Q: The target is a DUF2283 domain-containing protein from Bacillaceae: MRSLITFDMEAELGYIYVLPPSRKSKIESTDELEVNEDIMLDIDSEDRIVGMELFGDTAHALANFAGAKKIYSKSLNKDNNSLIYSFRLSDKEINKTYNAFGISFCFNDDKFQEFVGFDIIDISKYDEKLLDKMTKK

The starting antibody Fv, numbered sequentially along each chain, is: VH: QVQLVQSGAEVKKPGASVKVSCKAFGYTFTYHIIHWVRQAPGQGLEWVGWIIPKTGKTNYAQKFQGRVTMTRDTSISTAYMELSRLRSDDTAVYYCARLLAFGSGFDIWGQGTMVTVSS VL: DIQMTQSPSSVSASVGDRVTIACRASESIEHYLNWYQQRPGKAPQLLIYAALVLNSGVPSRFSGSGSGTDFTLTINSLQPEDFATYYCQQSYKFPPTFGGGTKLEIK

A model of the two together, with the target as the first chain:
């Protein structure tokens, strides 16, 4: 059993495994999310986000999720009949989104400061079978 | 070329302090945590602490609390470790290392700085 | 603190041999285990992270396996440059801790 979310109280730093580590996937680079410097993205050689590093107040929202082994909820976008895998930090309303690397980053505010979660929208890029294993029943 | 370059060897007397530098090249210094690890002659690896260059936050192994200070200067991409009240069992090679990602391994290491403490 | 125990402490082998090195954690660390190679007089180098992921530039003759408390580093078809000391290290809980090392020597 693998924890997909960690939180370090002393560092005020949280981590989300977007995909589990595999022999075929390794971190090639780390970049800031363009709209929010408290969200860092670990990116593999196929331009997939494999992990997210959260800092500051954004990271503190992860404390209640630390140790979680299933993090996604699966749903269907009725407009185009495609699958969506979602992670949510809170029940707050989504006001704004920012798309990068096949993921939609969801925020409660217009300035991308109140992170509420993300949606994996490019399922073919992220491997549906892997995402299903990380999905809540 | 991604690398960490450390300051040169130091010889110190008991009771003195040493400050070791670690300069980063070829990557964005503030994107990765820097750890410090030491190795006494003929011995294994011992974790000393970490610093988050982005925020300046630090965490030290219990054994070094009150004797170690880790700092950084982001304008020159350099991390520092200062160890005070040196004693003979602090004789070791001191490494800085970059954390690849939170919860993973140290993918880039400095060349090491030998600190010798003798009377 | 999580104790990391390596075995054996040393092993003698010949070029071309298959070698396995064991690492045991005092409590479950899931897959949060890293392997390092240290050649004499050199800094450690990351071989494997997350129990099974080869770091960039690491030859495919190295592989890692295991989860929970028991982990193995395997070197297939040993090469002259592989004679070194190998360390495991957990990154599951603060503080990070290392195994005592396994010295791989030429027979």
């Amino acid at each position: 059993m693998r924890s997909l979310i960690t939180f370090d109280m002393e560092a005020e730093l949280g981590y989300i495994y977007v995909l589990p580590p595999s022999r075929k996937s390794k971190i090639e680079s780390t970049d800031e999310l363009e709209v929010n410097e408290d969200i860092m993205l670990d990116i593999d050689s196929e331009d997939r986000i494999v992990g997210m590093e959260l800092f500051g107040d954004t990271a503190h929202a992860l404390a209640n999720f630390a140790g979680a082994k299933k993090i996604y909820s699966k749903s269907l976008n009725k407009d185009n009949n495609s699958l969506i895998y979602s992670f949510r930090l809170s029940d707050k309303e989504i006001n704004k989104t920012y798309n990068a690397f096949g993921i939609s980053f969801c925020f409660n505010d217009d300035k991308f400061q109140e992170f509420v979660g993300f949606d994996i929208i490019d399922i073919s890029k992220y491997d549906e079978k892997l995402l299903d294993k990380m999905t809540k029943k | 070329q991604v690398q960490l370059v450390q300051s040169g060897a130091e010889v110190k007397k008991p009771g003195a302090s040493v400050k070791v530098s670690c300069k980063a090249f070829g990557y964005t210094f503030t994107y990765h945590i820097i750890h410090w690890v030491r190795q006494a002659p003929g011995q294994g690896l011992e974790w000393v602490g970490w610093i988050i260059p982005k925020t300046g936050k630090t965490n030290y192994a219990q054994k070094f609390q009150g004797r170690v200070t880790m700092t950084r200067d982001t304008s020159i991409s350099t991390a520092y470790m200062e160890l005070s009240r040196l004693r003979s069992d602090d004789t070791a090679v001191y490494y800085c290392a970059r954390l690849l990602a939170f919860g993973s391994g140290f993918d880039i290491w400095g060349q090491g700085t030998m600190v010798t403490v003798s009377s | 603190d999580i104790q990391m125990t390596q075995s054996p402490s040393s092993v003698s082998a010949s070029v071309g041999d298959r070698v396995t090195i064991a690492c045991r954690a005092s409590e479950s660390i899931e897959h949060y285990l890293n392997w390092y190679q240290q050649r004499p007089g050199k800094a450690p180098q990351l071989l494997i992270y997350a129990a099974l992921v080869l770091n960039s530039g690491v030859p495919s003759r190295f592989s890692g396996s295991g989860s929970g408390t028991d982990f193995t580093l395997t070197i297939n078809s040993l090469q002259p440059e592989d004679f070194a000391t190998y360390y495991c290290q957990q990154s599951y809980k603060f503080p990070p801790t290392f195994g005592g090392g396994t010295k791989l020597e030429i027979k």

A: All structures and binding outcomes here are predictions drawn from modeled interfaces, not measurements.

Q: What does the first round, VL glutamate 30 to tyrosine, do?

A: Glu30 touches target Arg2 and hydrogen-bonds to Ser3. Predicted binding is unchanged. Tyrosine rests against Ser3, perhaps making up for the lost hydrogen bonds. The starting design remains the parent sequence, which only an improvement replaces.

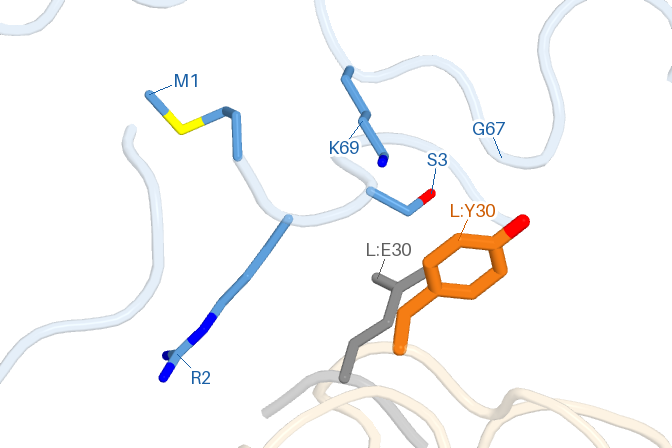
VL glutamate 30 (gray) to tyrosine (orange), with target residues including Arg2 and Ser3 in blue. These views use one predicted model apiece and draw its polar contacts as dashes; the text follows the consensus of the predictions, so the two can differ.

Q: And VH tyrosine 31 to histidine?

A: Tyr31 lies against target Asp31, Glu32 and Met40. The mutation is predicted to be tolerated. Histidine keeps those contacts and hydrogen-bonds to the target's Thr30 backbone, so one ring apparently substitutes for another.

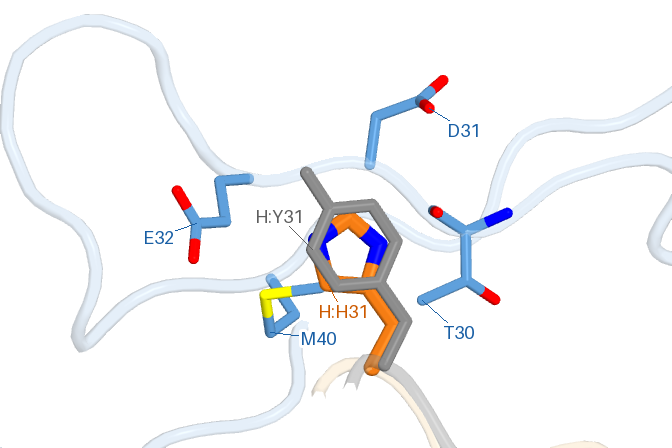
VH tyrosine 31 to histidine, beside target Thr30, Asp31, Glu32 and Met40.

Q: What about VL histidine 31 to tyrosine?

A: His31 touches target Arg2. Modeled binding stays level, probably because tyrosine simply makes the same contact.

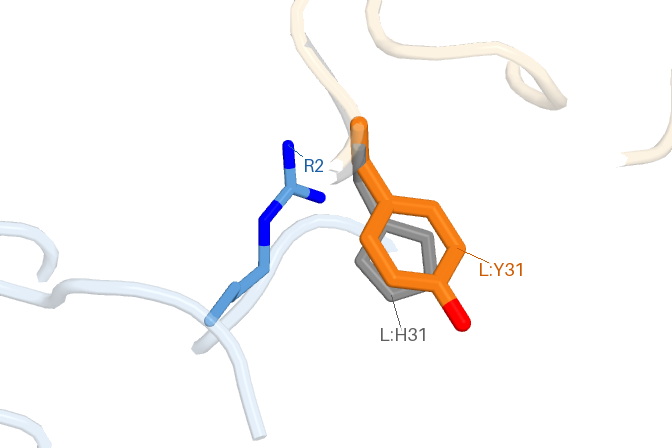
VL histidine 31 to tyrosine, beside target Arg2.

Q: How does VH glycine 103 to glutamine fare?

A: Gly103, in CDR-H3, only grazes target Tyr17. Glutamine is predicted to stabilize the complex and enters the parent sequence. It contacts and hydrogen-bonds to target Thr6, likely filling space that glycine leaves empty.

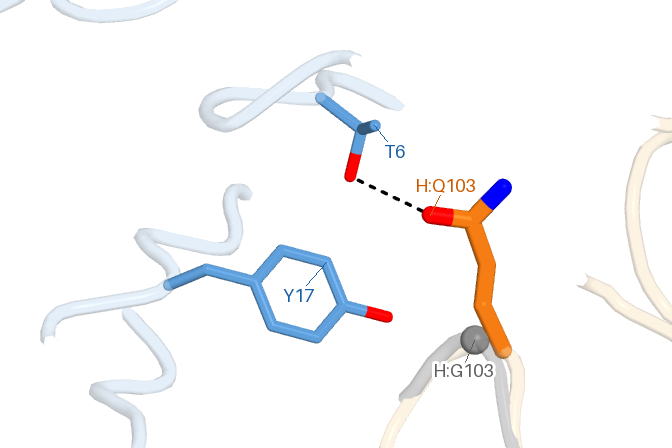
VH glycine 103 to glutamine, with target Thr6 and Tyr17.

Q: What happens with VH tyrosine 31 to asparagine?

A: Tyr31 now touches target Thr30, Asp31, Glu32 and Met40. This variant is predicted to bind worse. Asparagine keeps Met40 and hydrogen-bonds to the Thr30 backbone, but seems too small to replace the ring's packing.

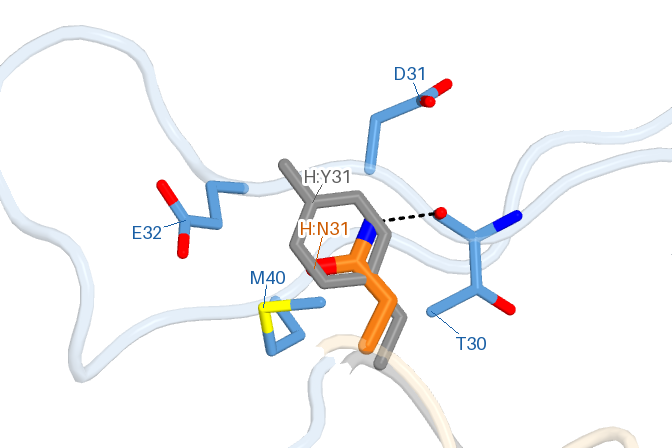
VH tyrosine 31 to asparagine, near target Thr30, Asp31, Glu32 and Met40.

Q: And VH tyrosine 31 to lysine together with VH lysine 57 to asparagine?

A: Tyr31 covers that same patch, while Lys57 touches target Ala11 and Glu12. The pair is predicted to be severely damaging. Lys31 forms a salt bridge with target Asp31 but loses Glu32, and Asn57 hardly reaches Glu12. Lost packing may outweigh the new bridge, though this round cannot separate the mutations.

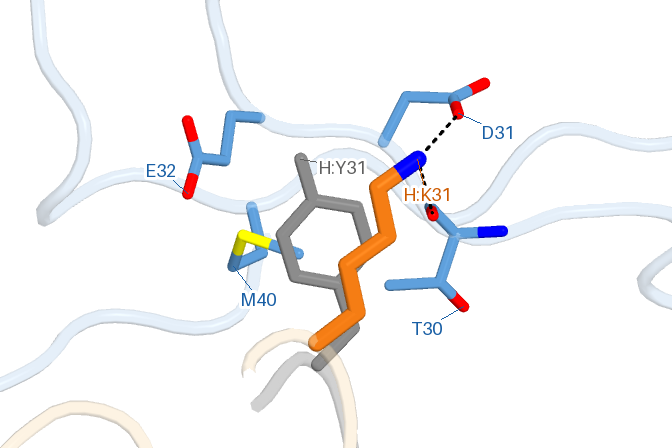
VH tyrosine 31 to lysine, near target Thr30, Asp31, Glu32 and Met40.

Q: What of VL glutamate 30 to histidine?

A: Glu30 hydrogen-bonds to the side chain and backbone of target Ser3. Histidine is predicted to destabilize the complex. It only brushes Ser3, so it plausibly gives up those bonds without the compensating packing that tyrosine offers.

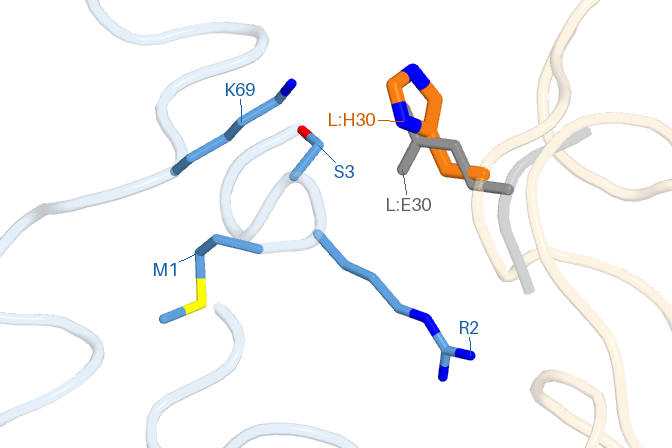
VL glutamate 30 to histidine, by target Arg2 and Ser3.

Q: How about VH isoleucine 52 to threonine?

A: Ile52, in CDR-H2, sits against target Ala11. The variant is predicted to bind far worse. Threonine touches target Phe55 instead. A smaller, polar side chain may suit this hydrophobic patch poorly, although the contacts alone don't explain so large a loss.

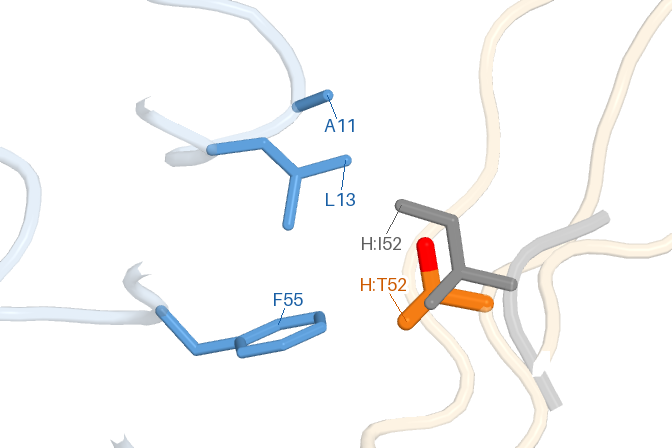
VH isoleucine 52 to threonine, with target Ala11, Leu13 and Phe55.

Q: What follows from VL histidine 31 to glutamate plus VL leucine 52 to isoleucine?

A: His31 touches and now hydrogen-bonds to target Arg2, and Leu52 meets target Ser22 and Arg23. Together the mutations are predicted to be advantageous, and both are carried forward. Glu31 makes a salt bridge and a backbone hydrogen bond with Arg2, while Ile52 keeps leucine's contacts. Charge pairing is a plausible cause, but neither mutation is assessed alone.

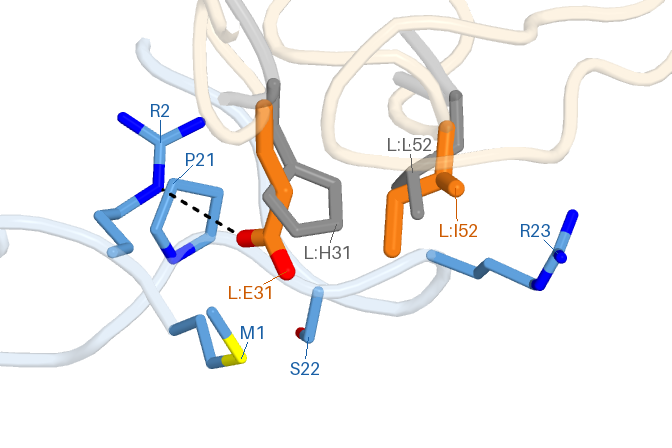
VL histidine 31 to glutamate and leucine 52 to isoleucine, with target Arg2, Ser22 and Arg23.

Q: And next door, VL tyrosine 32 to aspartate?

A: Tyr32 touches target Arg2 and Tyr17 and hydrogen-bonds to the Ser3 backbone. This variant is predicted to bind better and becomes the parent sequence. Aspartate trades those contacts for a salt bridge with Arg2, suggesting that charge matters more here than bulk. VH Ile52 and Phe102 also gain contact with target Phe55, which may contribute.

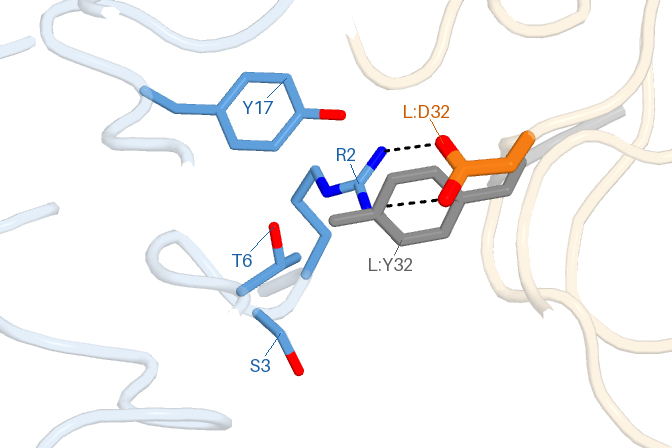
VL tyrosine 32 to aspartate, among target Arg2, Ser3, Thr6 and Tyr17.

Q: What does VH tyrosine 31 to isoleucine do?

A: Tyr31 rests on target Asp31, Glu32 and Met40. Isoleucine is predicted to be tolerated. It contacts target Thr30 and Met40, so hydrophobic packing can apparently stand in for a ring.

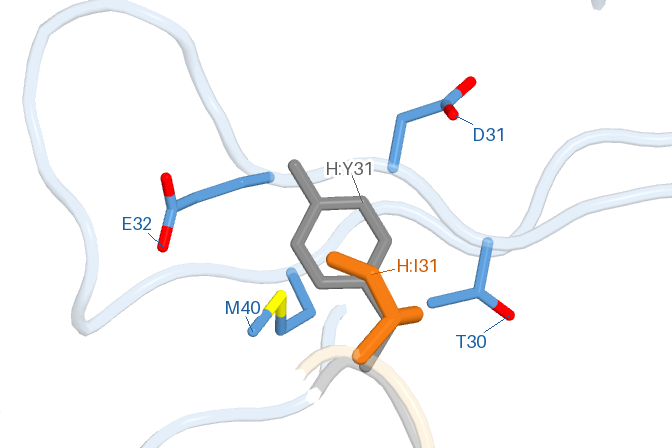
VH tyrosine 31 to isoleucine, beside target Thr30, Asp31, Glu32 and Met40.

Q: How does VL tyrosine 49 to alanine turn out?

A: This framework tyrosine touches target Lys26 and hydrogen-bonds to the Ile27 backbone. The predicted effect is neutral. Alanine makes no lasting contact, but VH Gln103 gains a hydrogen bond to target Tyr15 and contact with Ile27, possibly compensating.

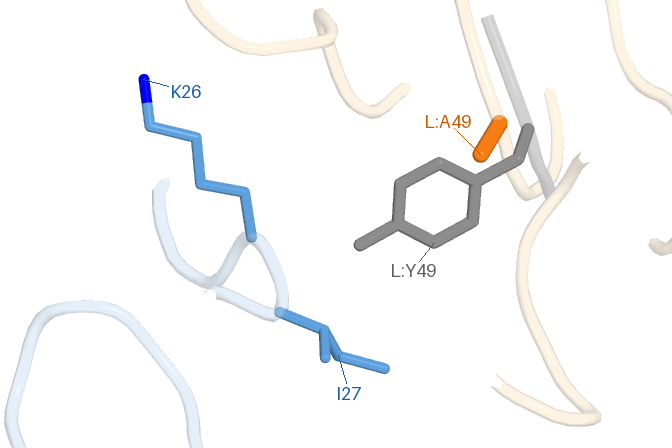
VL tyrosine 49 to alanine, near target Lys26 and Ile27.

Q: What about VH lysine 57 to isoleucine with VH alanine 101 to serine?

A: Lys57 touches target Ala11 and forms a salt bridge with Glu12, while Ala101 skims target Ile27, Asp42 and Glu53. Computed binding is about the same. Ile57 keeps only Ala11, and Ser101 hydrogen-bonds to Asp42. The effects may cancel, or both may be small.

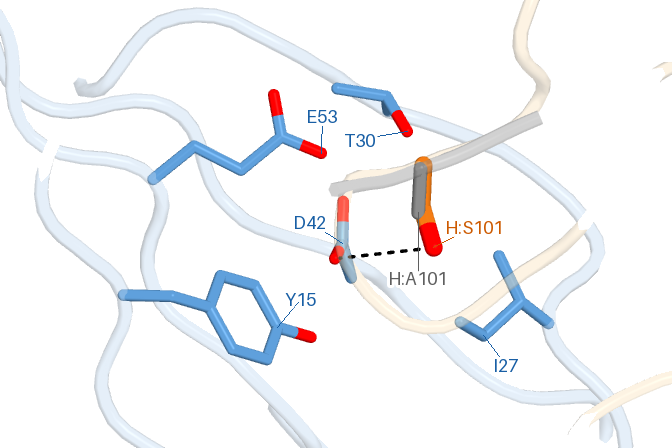
VH alanine 101 to serine, with target Ile27, Asp42 and Glu53.

Q: And VH lysine 57 to asparagine alone?

A: Lys57 again starts with target Ala11 and Glu12. The mutation is predicted to be tolerated. Asparagine holds neither, so the salt bridge looks dispensable. That points to VH Lys31 as the problem in the earlier pair, although the parent sequence has since changed.

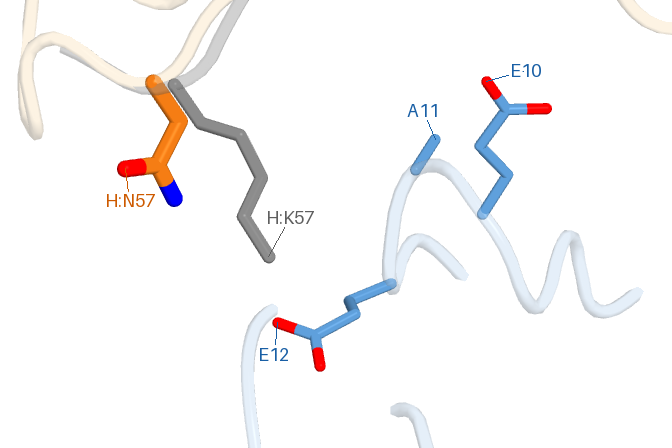
VH lysine 57 to asparagine, by target Glu10, Ala11 and Glu12.

Q: What comes of VH phenylalanine 102 to serine plus VH glutamine 103 to tyrosine?

A: Phe102 contacts target Leu13, Tyr15, Glu53 and Phe55, and its backbone hydrogen-bonds to Glu53. Gln103 lies against target Thr6, Tyr15 and Tyr17. The pair is predicted to bind about equally well. Ser102 keeps Tyr15 and hydrogen-bonds to Glu53, while Tyr103 spans target Tyr15, Tyr17, Pro21 and Ile27. The added ring may offset the removed one.

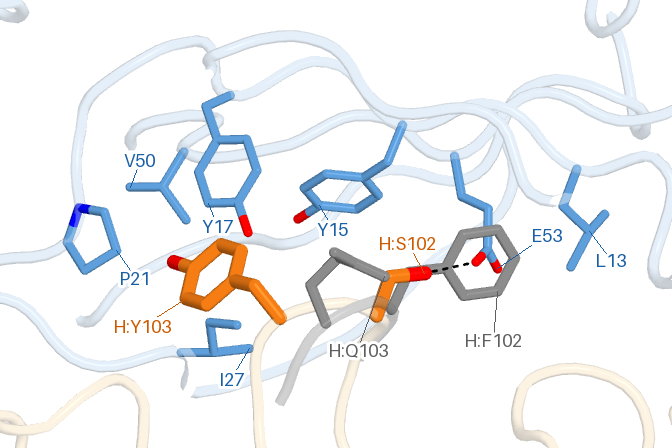
VH phenylalanine 102 to serine and glutamine 103 to tyrosine, with target Tyr15, Tyr17, Pro21, Ile27 and Glu53.

Q: How about VH glutamine 103 to leucine?

A: Gln103 meets target Thr6, Tyr15 and Tyr17. Predicted stability holds steady. Leucine touches the same residues, suggesting that filling this space matters more than polarity.

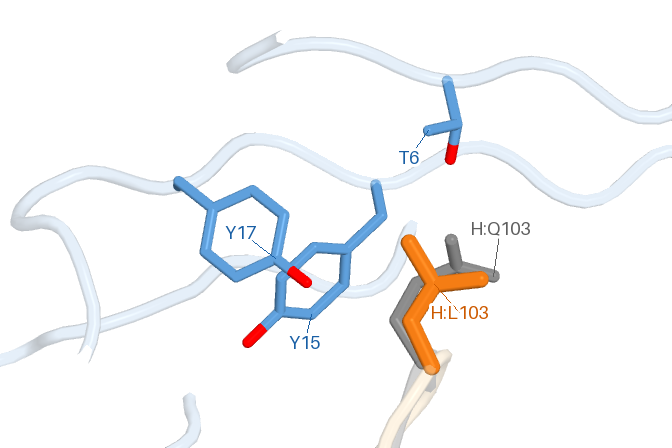
VH glutamine 103 to leucine, among target Thr6, Tyr15 and Tyr17.

Q: And VH phenylalanine 102 to threonine with VL alanine 50 to glycine?

A: Phe102 covers target Leu13, Tyr15, Glu53 and Phe55, and Ala50 touches target Pro21. The combination is predicted to be tolerated. Gly50 loses its contact, while Thr102 keeps Tyr15 and hydrogen-bonds to Glu53. As with serine, those interactions may be enough.

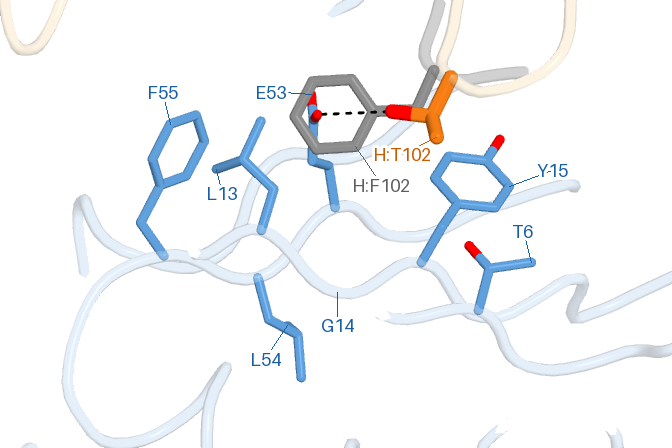
VH phenylalanine 102 to threonine, near target Leu13, Tyr15, Glu53 and Phe55.

Q: Which design comes out best overall?

A: It combines VH glycine 103 to glutamine with VL histidine 31 to glutamate, tyrosine 32 to aspartate and leucine 52 to isoleucine, and is predicted to bind far better than the start: VH: QVQLVQSGAEVKKPGASVKVSCKAFGYTFTYHIIHWVRQAPGQGLEWVGWIIPKTGKTNYAQKFQGRVTMTRDTSISTAYMELSRLRSDDTAVYYCARLLAFQSGFDIWGQGTMVTVSS VL: DIQMTQSPSSVSASVGDRVTIACRASESIEEDLNWYQQRPGKAPQLLIYAAIVLNSGVPSRFSGSGSGTDFTLTINSLQPEDFATYYCQQSYKFPPTFGGGTKLEIK

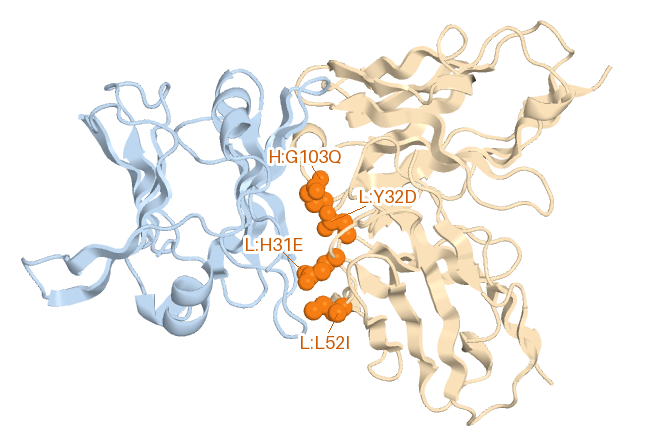
The final complex, with the target pale blue, the binder pale orange and the mutated side chains as orange spheres.

Q: What does this target want from a binder?

A: The predictions favor an acidic CDR-L1 facing target Arg2 and Ser3. In the best design, VL Glu30 and Asp32 both form salt bridges with that arginine. They also favor a substantial side chain at VH 103, whether glutamine or leucine, against the target strands bearing Thr6, Tyr15 and Tyr17.

VH 52 does best as hydrophobic isoleucine beside target Leu13 and Phe55, and VH 31 as a ring or isoleucine against target Met40. VH Lys54 and Asn59 pair with target Glu32 and Glu10 respectively, though no variant tests them. VH 57 and VL 49 appear permissive, as does VH 102, judging only from paired mutations.

The predictions argue against threonine at VH 52, histidine at VL 30, glycine at VH 103, and asparagine or probably lysine at VH 31, where a new polar bond does not seem to repay lost packing.